The target is a predicted transcriptional regulator from Clostridiaceae, possibly a single domain of it, and the binder is a helical miniprotein of 65 residues.

Target sequence: MDDNNCIMIHNGIPYKCSISLALSVIGGKWKPLILWHLKDKVLRFGELKRSLDNITQKILTQQLRELESDGLINRHIYTQIPPKVEYSLTEKGNTVVPILEIISKWGAGYCSSLSVNNSKKL

Starting binder: SEAEELLEALEKRLSPREIERIFRRLRPKGISRARFERLAAAAFRADEDLSKEEVYDIIEAILNQ

In silico complex, binder last:
């Protein structure tokens, strides 16, 4: 059966390739890392920022807004004193975690191949 | 004073221009400047790295109760 005639549109941009669509949603430098750090956790903004080397407040704010808009994270506002904002993965956001695990494993393997080459060079 | 201490702590996180912009967005909901500063300071005590959008969101949510 065909892949159904769904029109792959994200933020008003059509996509013909599902990999391109996926990267438009979860790609880039920061979104995968944000989703990874929220695996099995509830974090505040400052905790996320400290976990992400050198991300600015402006960039993190924008990344979180986009992830929330795409339905991948929850933003919880608590109005009891002291007030706080917490972030967690949605059910949909959790579906990305196994993909990130595979990416992490590939990265570790790639890193190991570099160490072997460096050892032979020495 | 307490008010001066709160404003000084708040200005450590936000420029005076940013503070004014957030307050202006909240003013139609009936908040006084003093109450805004107290709530913003309380929010930063809970998380010192809050973004200015999160400060707005917290205070708006409190005012909507």

The target's site spans helices bearing Phe45, Arg50 and Arg65, strands bearing Arg75 and Val85, and a loop around Pro83. The binder meets it with its third and fourth helices and the loop between them. All structures and binding effects here are inferred by computation, not observed.

What happens if we mutate the binder's alanine 46 to arginine, aspartate 47 to alanine, serine 51 to aspartate and isoleucine 58 to threonine? The mutant is a poorer predicted binder, with no reliable pose. Alanine cannot make Asp47's hydrogen bonds to the backbone of target Phe45 and Gly46, and threonine offers less nonpolar surface to target Pro83, Lys84 and Val85. Either could matter.

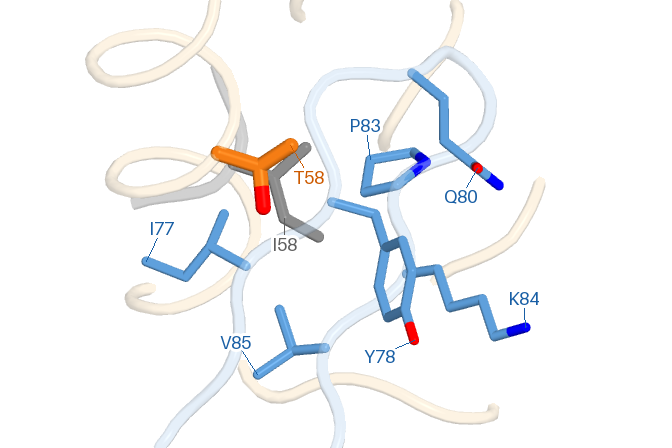
Isoleucine 58 to threonine near target Pro83, Lys84 and Val85, with the old side chain gray, the new one orange and target residues blue. Throughout, dashed lines are the polar contacts of just the one model drawn; the text goes by what most predictions agree on, which may be fewer bonds.

How about glutamate 53 to asparagine with isoleucine 58 to arginine? The calculation disfavors the pair and cannot place it confidently. Asparagine lacks the charge for Glu53's salt bridge to target Arg65, while arginine brings charge to a largely nonpolar patch.

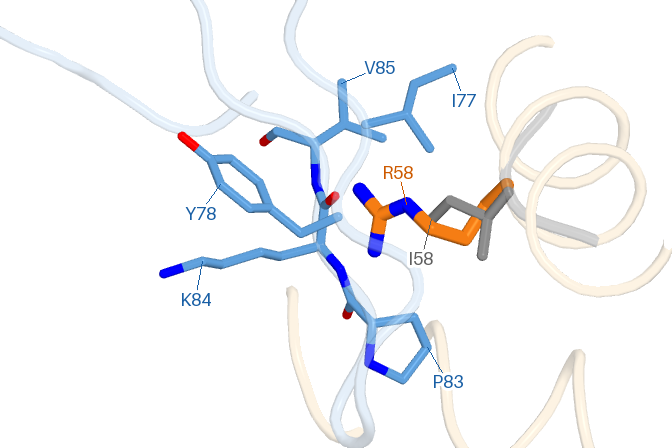
Isoleucine 58 to arginine, laid onto the earlier pose, near target Pro83, Lys84 and Val85.

What if we combine leucine 50 to glutamine, glutamate 53 to asparagine, glutamate 54 to valine and isoleucine 62 to glutamate? This is a poorer predicted binder, its pose uncertain. It gives up the Arg65 salt bridge and Glu54's hydrogen bond to target Tyr87, and charges a position that rested on target Thr79 and Pro83.

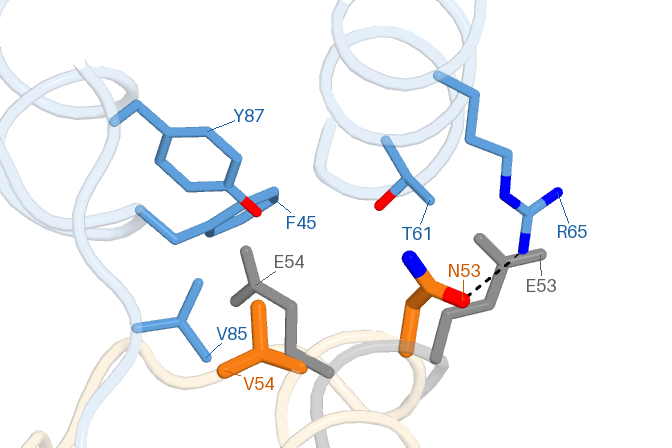
Glutamate 54 to valine and glutamate 53 to asparagine near target Phe45, Arg65 and Tyr87.

What do alanine 46 to valine and serine 51 to proline do? The calculation favors them, and this becomes the best design so far. Val46, on the third helix, keeps a backbone hydrogen bond to target Arg44 and now packs against Arg44, Pro82 and Lys84. Pro51 retains serine's contacts with target Phe45 and Gln57 and may stiffen the loop. Binder Glu54 trades packing on target Phe45 and Tyr87 for a salt bridge to Arg75. The credit cannot be divided.

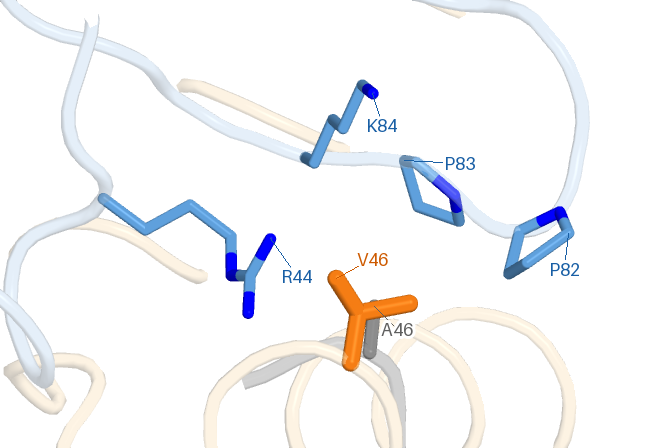
Alanine 46 to valine near target Arg44, Pro82 and Lys84.

Suppose we add alanine 42 to methionine, alanine 43 to tryptophan, aspartate 49 to asparagine and glutamate 54 to glutamine? The mutant is strongly disfavored by the calculation, and no dependable pose emerges. The amides forfeit salt bridges to target Arg50 and Arg75, and the larger side chains may crowd target Pro82 and Pro83.

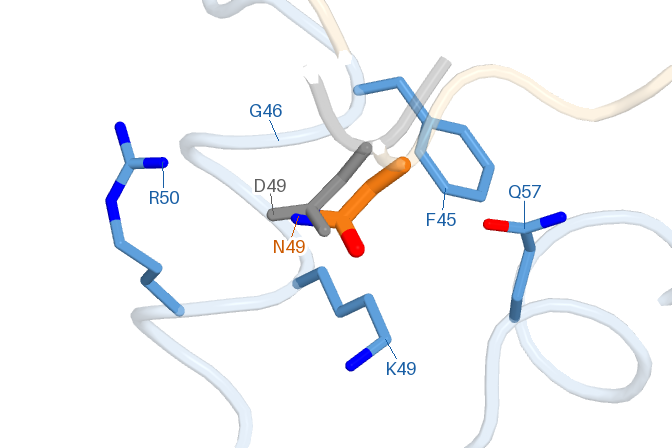
Aspartate 49 to asparagine near target Lys49, Arg50 and Gln57.

And leucine 39 to phenylalanine, aspartate 47 to glutamate, proline 51 to asparagine and isoleucine 62 to histidine? We get a much poorer predicted binder without a settled pose. All four positions touched the target. Glutamate keeps the charge at 47 but may be too long for the hydrogen bonds to the target's backbone.

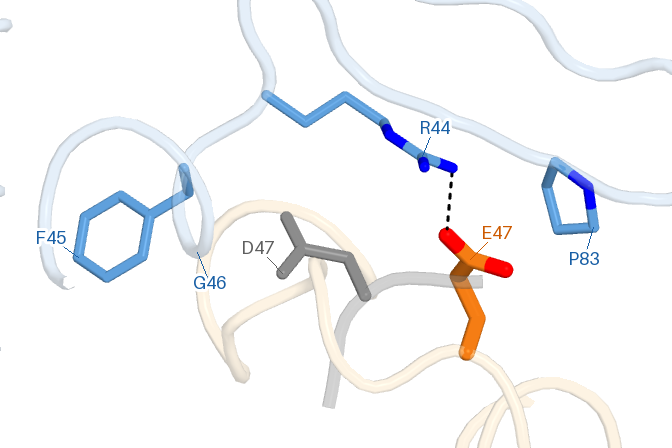
Aspartate 47 to glutamate near target Arg44, Phe45 and Gly46.

What about glutamate 54 to isoleucine alone? It is a much better predicted binder and becomes the best design so far. This fourth-helix position gives up its salt bridge to target Arg75 and hydrogen bond to Tyr87, and packs on Phe45 and Val85 instead. Covering those nonpolar residues apparently outweighs the polar bonds. The earlier valine here came with three other mutations, so it was no clean test.

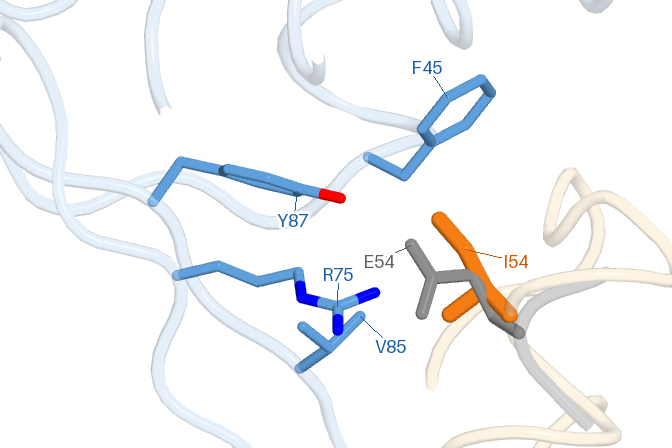
Glutamate 54 to isoleucine among target Phe45, Arg75, Val85 and Tyr87.

How do leucine 10 to valine and tyrosine 56 to histidine fare? The calculation strongly disfavors them and finds no trustworthy pose. Neither position touched the target consistently, so contacts do not explain this; the binder's own fold may suffer.

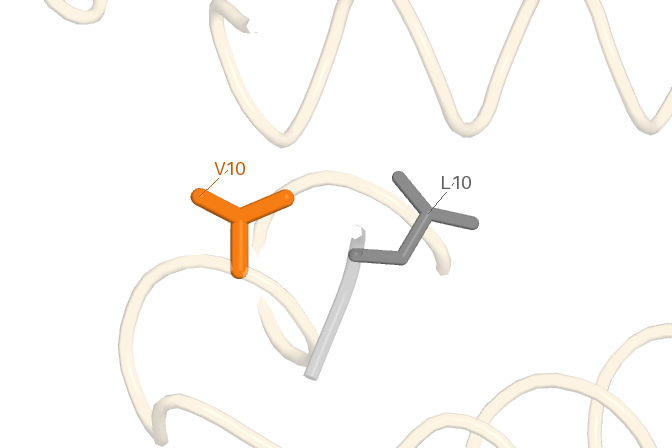
Leucine 10 to valine, laid onto the earlier pose, with no target residue nearby.

What of leucine 6 to asparagine, leucine 10 to valine, glutamate 11 to glutamine and asparagine 64 to aspartate? This mutant is favored by the calculation and is now the best design so far. None of the four makes a lasting target contact, though binder Pro51 gains one with target Thr61, so the effect is presumably indirect. Val10's presence here casts suspicion on His56 in the previous mutant.

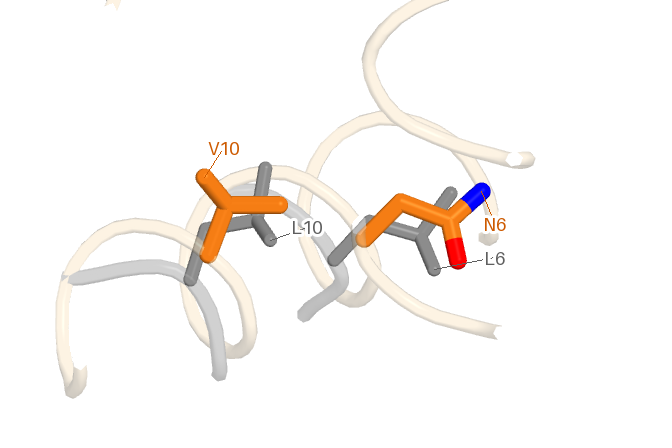
Leucine 6 to asparagine and leucine 10 to valine, with no target residue nearby.

What follows from alanine 61 to tyrosine? A much poorer predicted binder. The ring keeps alanine's contact with target Ile77 and reaches Thr79, but binder Gln65 loses its hydrogen bond to that threonine. The added bulk may displace the binder's end.

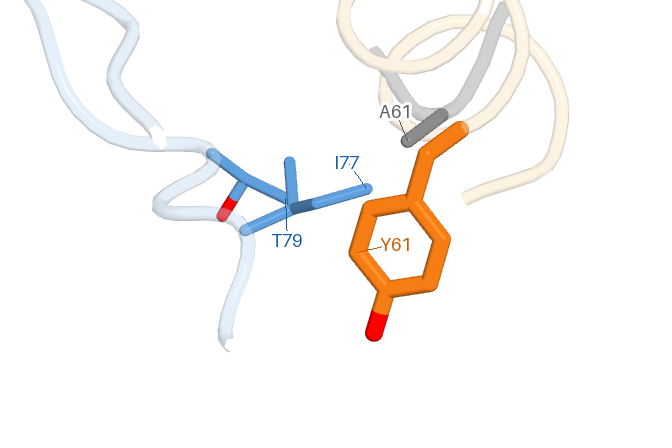
Alanine 61 to tyrosine near target Ile77 and Thr79.

And if isoleucine 54 goes to tryptophan? The calculation strongly disfavors it. Tryptophan leaves target Phe45 and Val85 for Thr61, Arg65 and Arg75, and hydrogen bonds to Tyr87. Binder Asp49 loses a backbone hydrogen bond to target Gln57, and Pro51 leaves Thr61. The ring seems too large for isoleucine's niche.

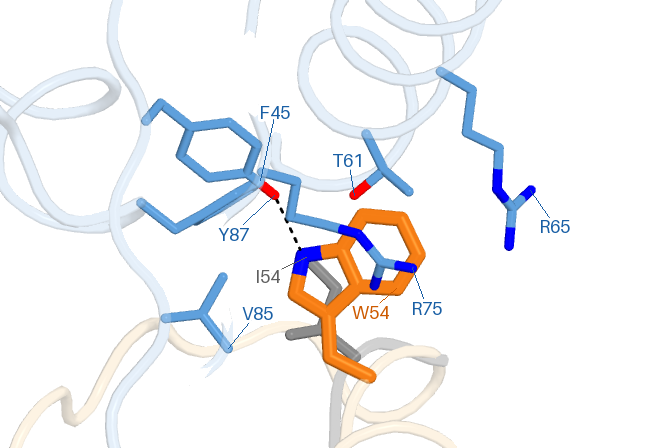
Isoleucine 54 to tryptophan among target Phe45, Thr61, Arg65, Arg75, Val85 and Tyr87.

Where do alanine 42 to tryptophan, valine 46 to aspartate, glutamate 53 to serine and isoleucine 62 to glutamine lead? To a far poorer predicted binder, with its placement unresolved. Tryptophan may crowd target Pro82, while polar groups replace the nonpolar packing of binder Val46 and Ile62 along the same target loop.

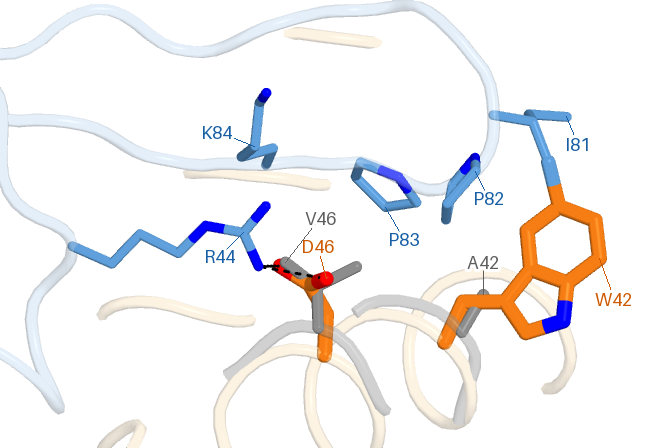
Valine 46 to aspartate and alanine 42 to tryptophan near target Arg44, Pro82 and Lys84.

What does proline 16 to alanine do? Predicted binding is essentially unchanged, and the mutation is not kept. Neither side chain at this second-helix position holds a contact with the target.

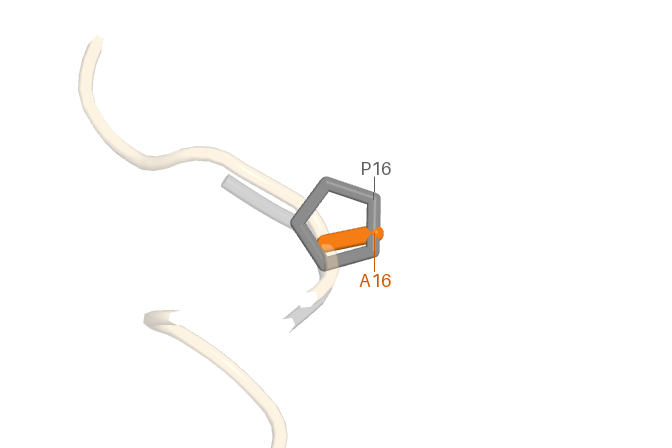
Proline 16 to alanine, with no target residue nearby.

How about alanine 42 to isoleucine with glutamine 65 to asparagine? The pair is heavily disfavored by the calculation. Ile42 touches target Ile81 and Pro83 as well as Pro82, and Asn65 retains the hydrogen bond to target Thr79. Yet binder Asp47, Asp49 and Pro51 each lose a contact, so extra bulk at 42 may be shifting the binder's loop.

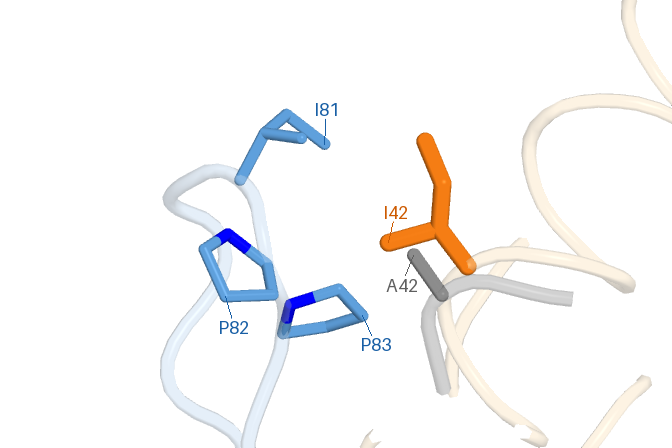
Alanine 42 to isoleucine near target Ile81, Pro82 and Pro83.

What if we take alanine 9 to glutamate, valine 46 to alanine, lysine 52 to tyrosine and isoleucine 54 to glutamate? The result is a much poorer predicted binder. Positions 9 and 52 stay clear of the target. Ala46 has only its backbone hydrogen bond to target Arg44, and Glu54 regains target Arg75 and Tyr87 while abandoning Phe45 and Val85. Lost nonpolar packing is the likely cause.

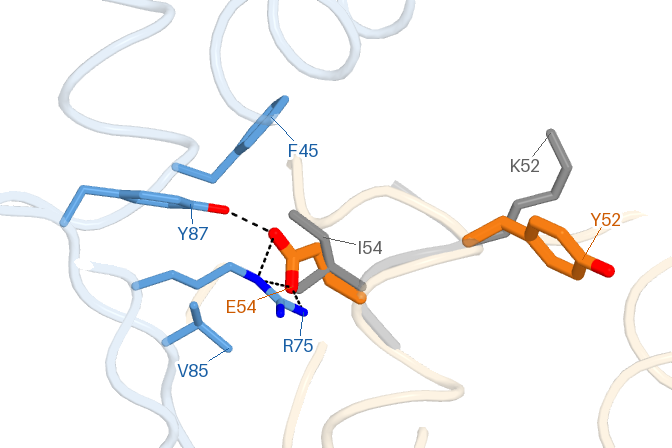
Isoleucine 54 to glutamate and lysine 52 to tyrosine, with target Phe45, Arg75, Val85 and Tyr87.

What is the effect of aspartate 57 to tyrosine? The calculation strongly disfavors it. The salt bridge to target Arg75 disappears, tyrosine only grazes Arg75 and Ile77, and binder Ile54 slips off target Phe45. The charge pair probably steadies the fourth helix.

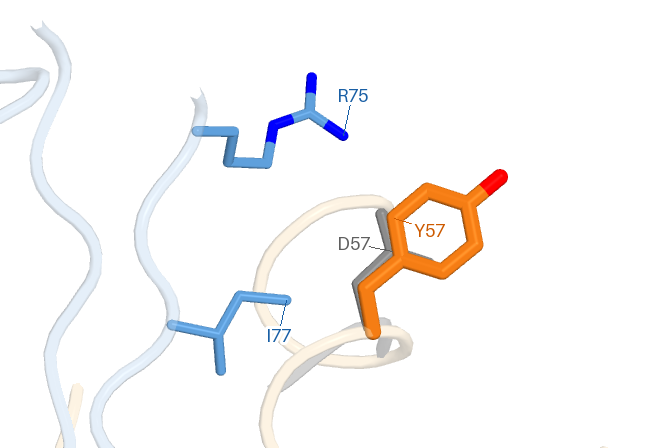
Aspartate 57 to tyrosine near target Arg75 and Ile77.

And isoleucine 59 to valine? The calculation has no real preference, so isoleucine stays. Although on the fourth helix, this position has no persistent target contact before or after.

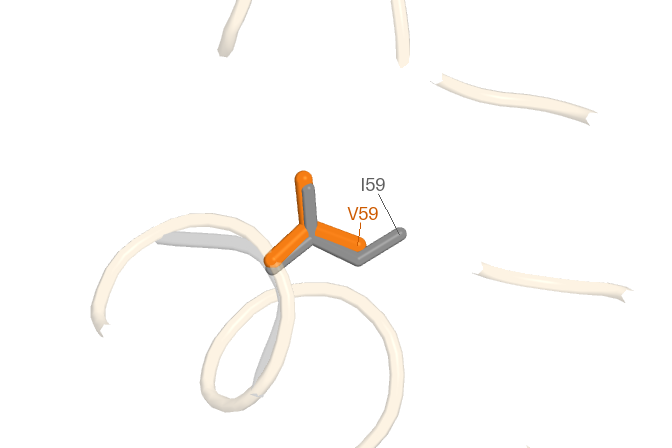
Isoleucine 59 to valine, with no target residue nearby.

What comes of valine 46 to proline, aspartate 47 to glutamate, aspartate 49 to methionine and proline 51 to alanine? This is a far poorer predicted binder that cannot be positioned reliably. Methionine cannot form Asp49's salt bridge to target Arg50, proline may distort the third helix, and glutamate again lengthens position 47.

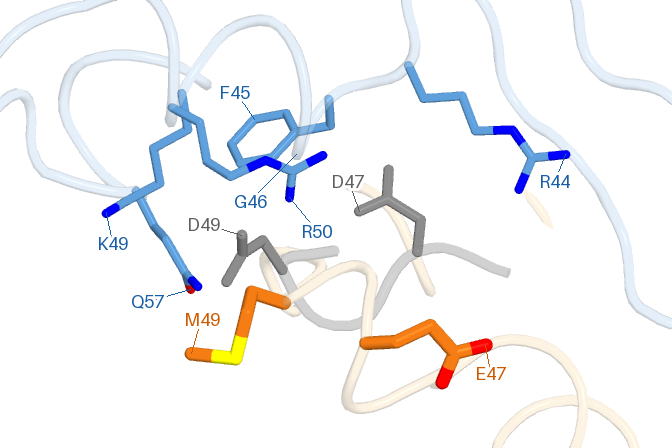
Aspartate 49 to methionine and aspartate 47 to glutamate near target Phe45, Gly46 and Arg50.

How does aspartate 57 to asparagine fare alongside glutamine 65 to tryptophan? The mutant is strongly disfavored by the calculation, its pose in doubt. Asparagine removes the charge facing target Arg75, as tyrosine did, and tryptophan may not preserve Gln65's hydrogen bond to target Thr79.

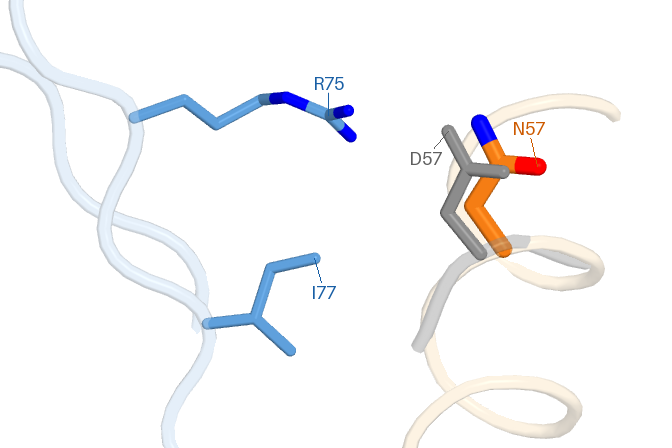
Aspartate 57 to asparagine near target Arg75 and Ile77.

The best design overall carries Asn6, Val10, Gln11, Val46, Pro51, Ile54 and Asp64. It is a much better predicted binder than the start, with a confidently modelled interface.

Final binder: SEAEENLEAVQKRLSPREIERIFRRLRPKGISRARFERLAAAAFRVDEDLPKEIVYDIIEAILDQ

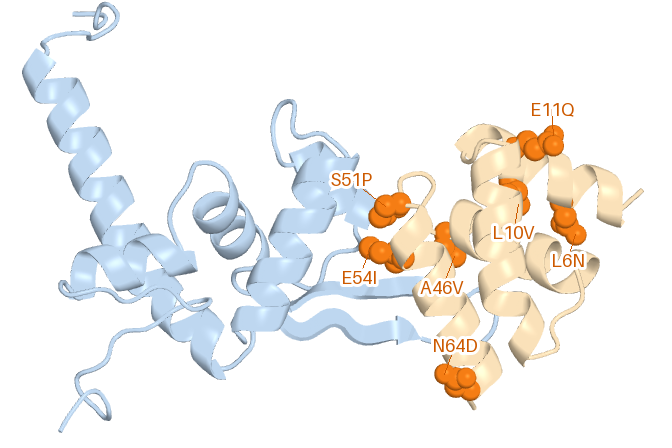
The final complex, with the target pale blue, the binder pale orange and side chains that differ from the start as orange spheres.

What, then, does this target want? Most clearly, the predictions favor isoleucine at binder position 54, covering target Phe45 and Val85, over glutamate or tryptophan. They also favor aspartate at 57 facing target Arg75, and alanine over tyrosine at 61 beside target Ile77.

On weaker evidence from combined mutations, they favor valine at 46, proline at 51 and isoleucines at 58 and 62 for packing, with alanine at 42 against target Pro82. Aspartates suit 47 and 49, gripping the target's backbone and Arg50, and glutamine at 65 bonds to target Thr79. The predictions argue against added bulk at 42, 54 and 61, polar replacements for the packing residues, and removing the acids that face the target's Arg50 and Arg75 from positions 49 and 57.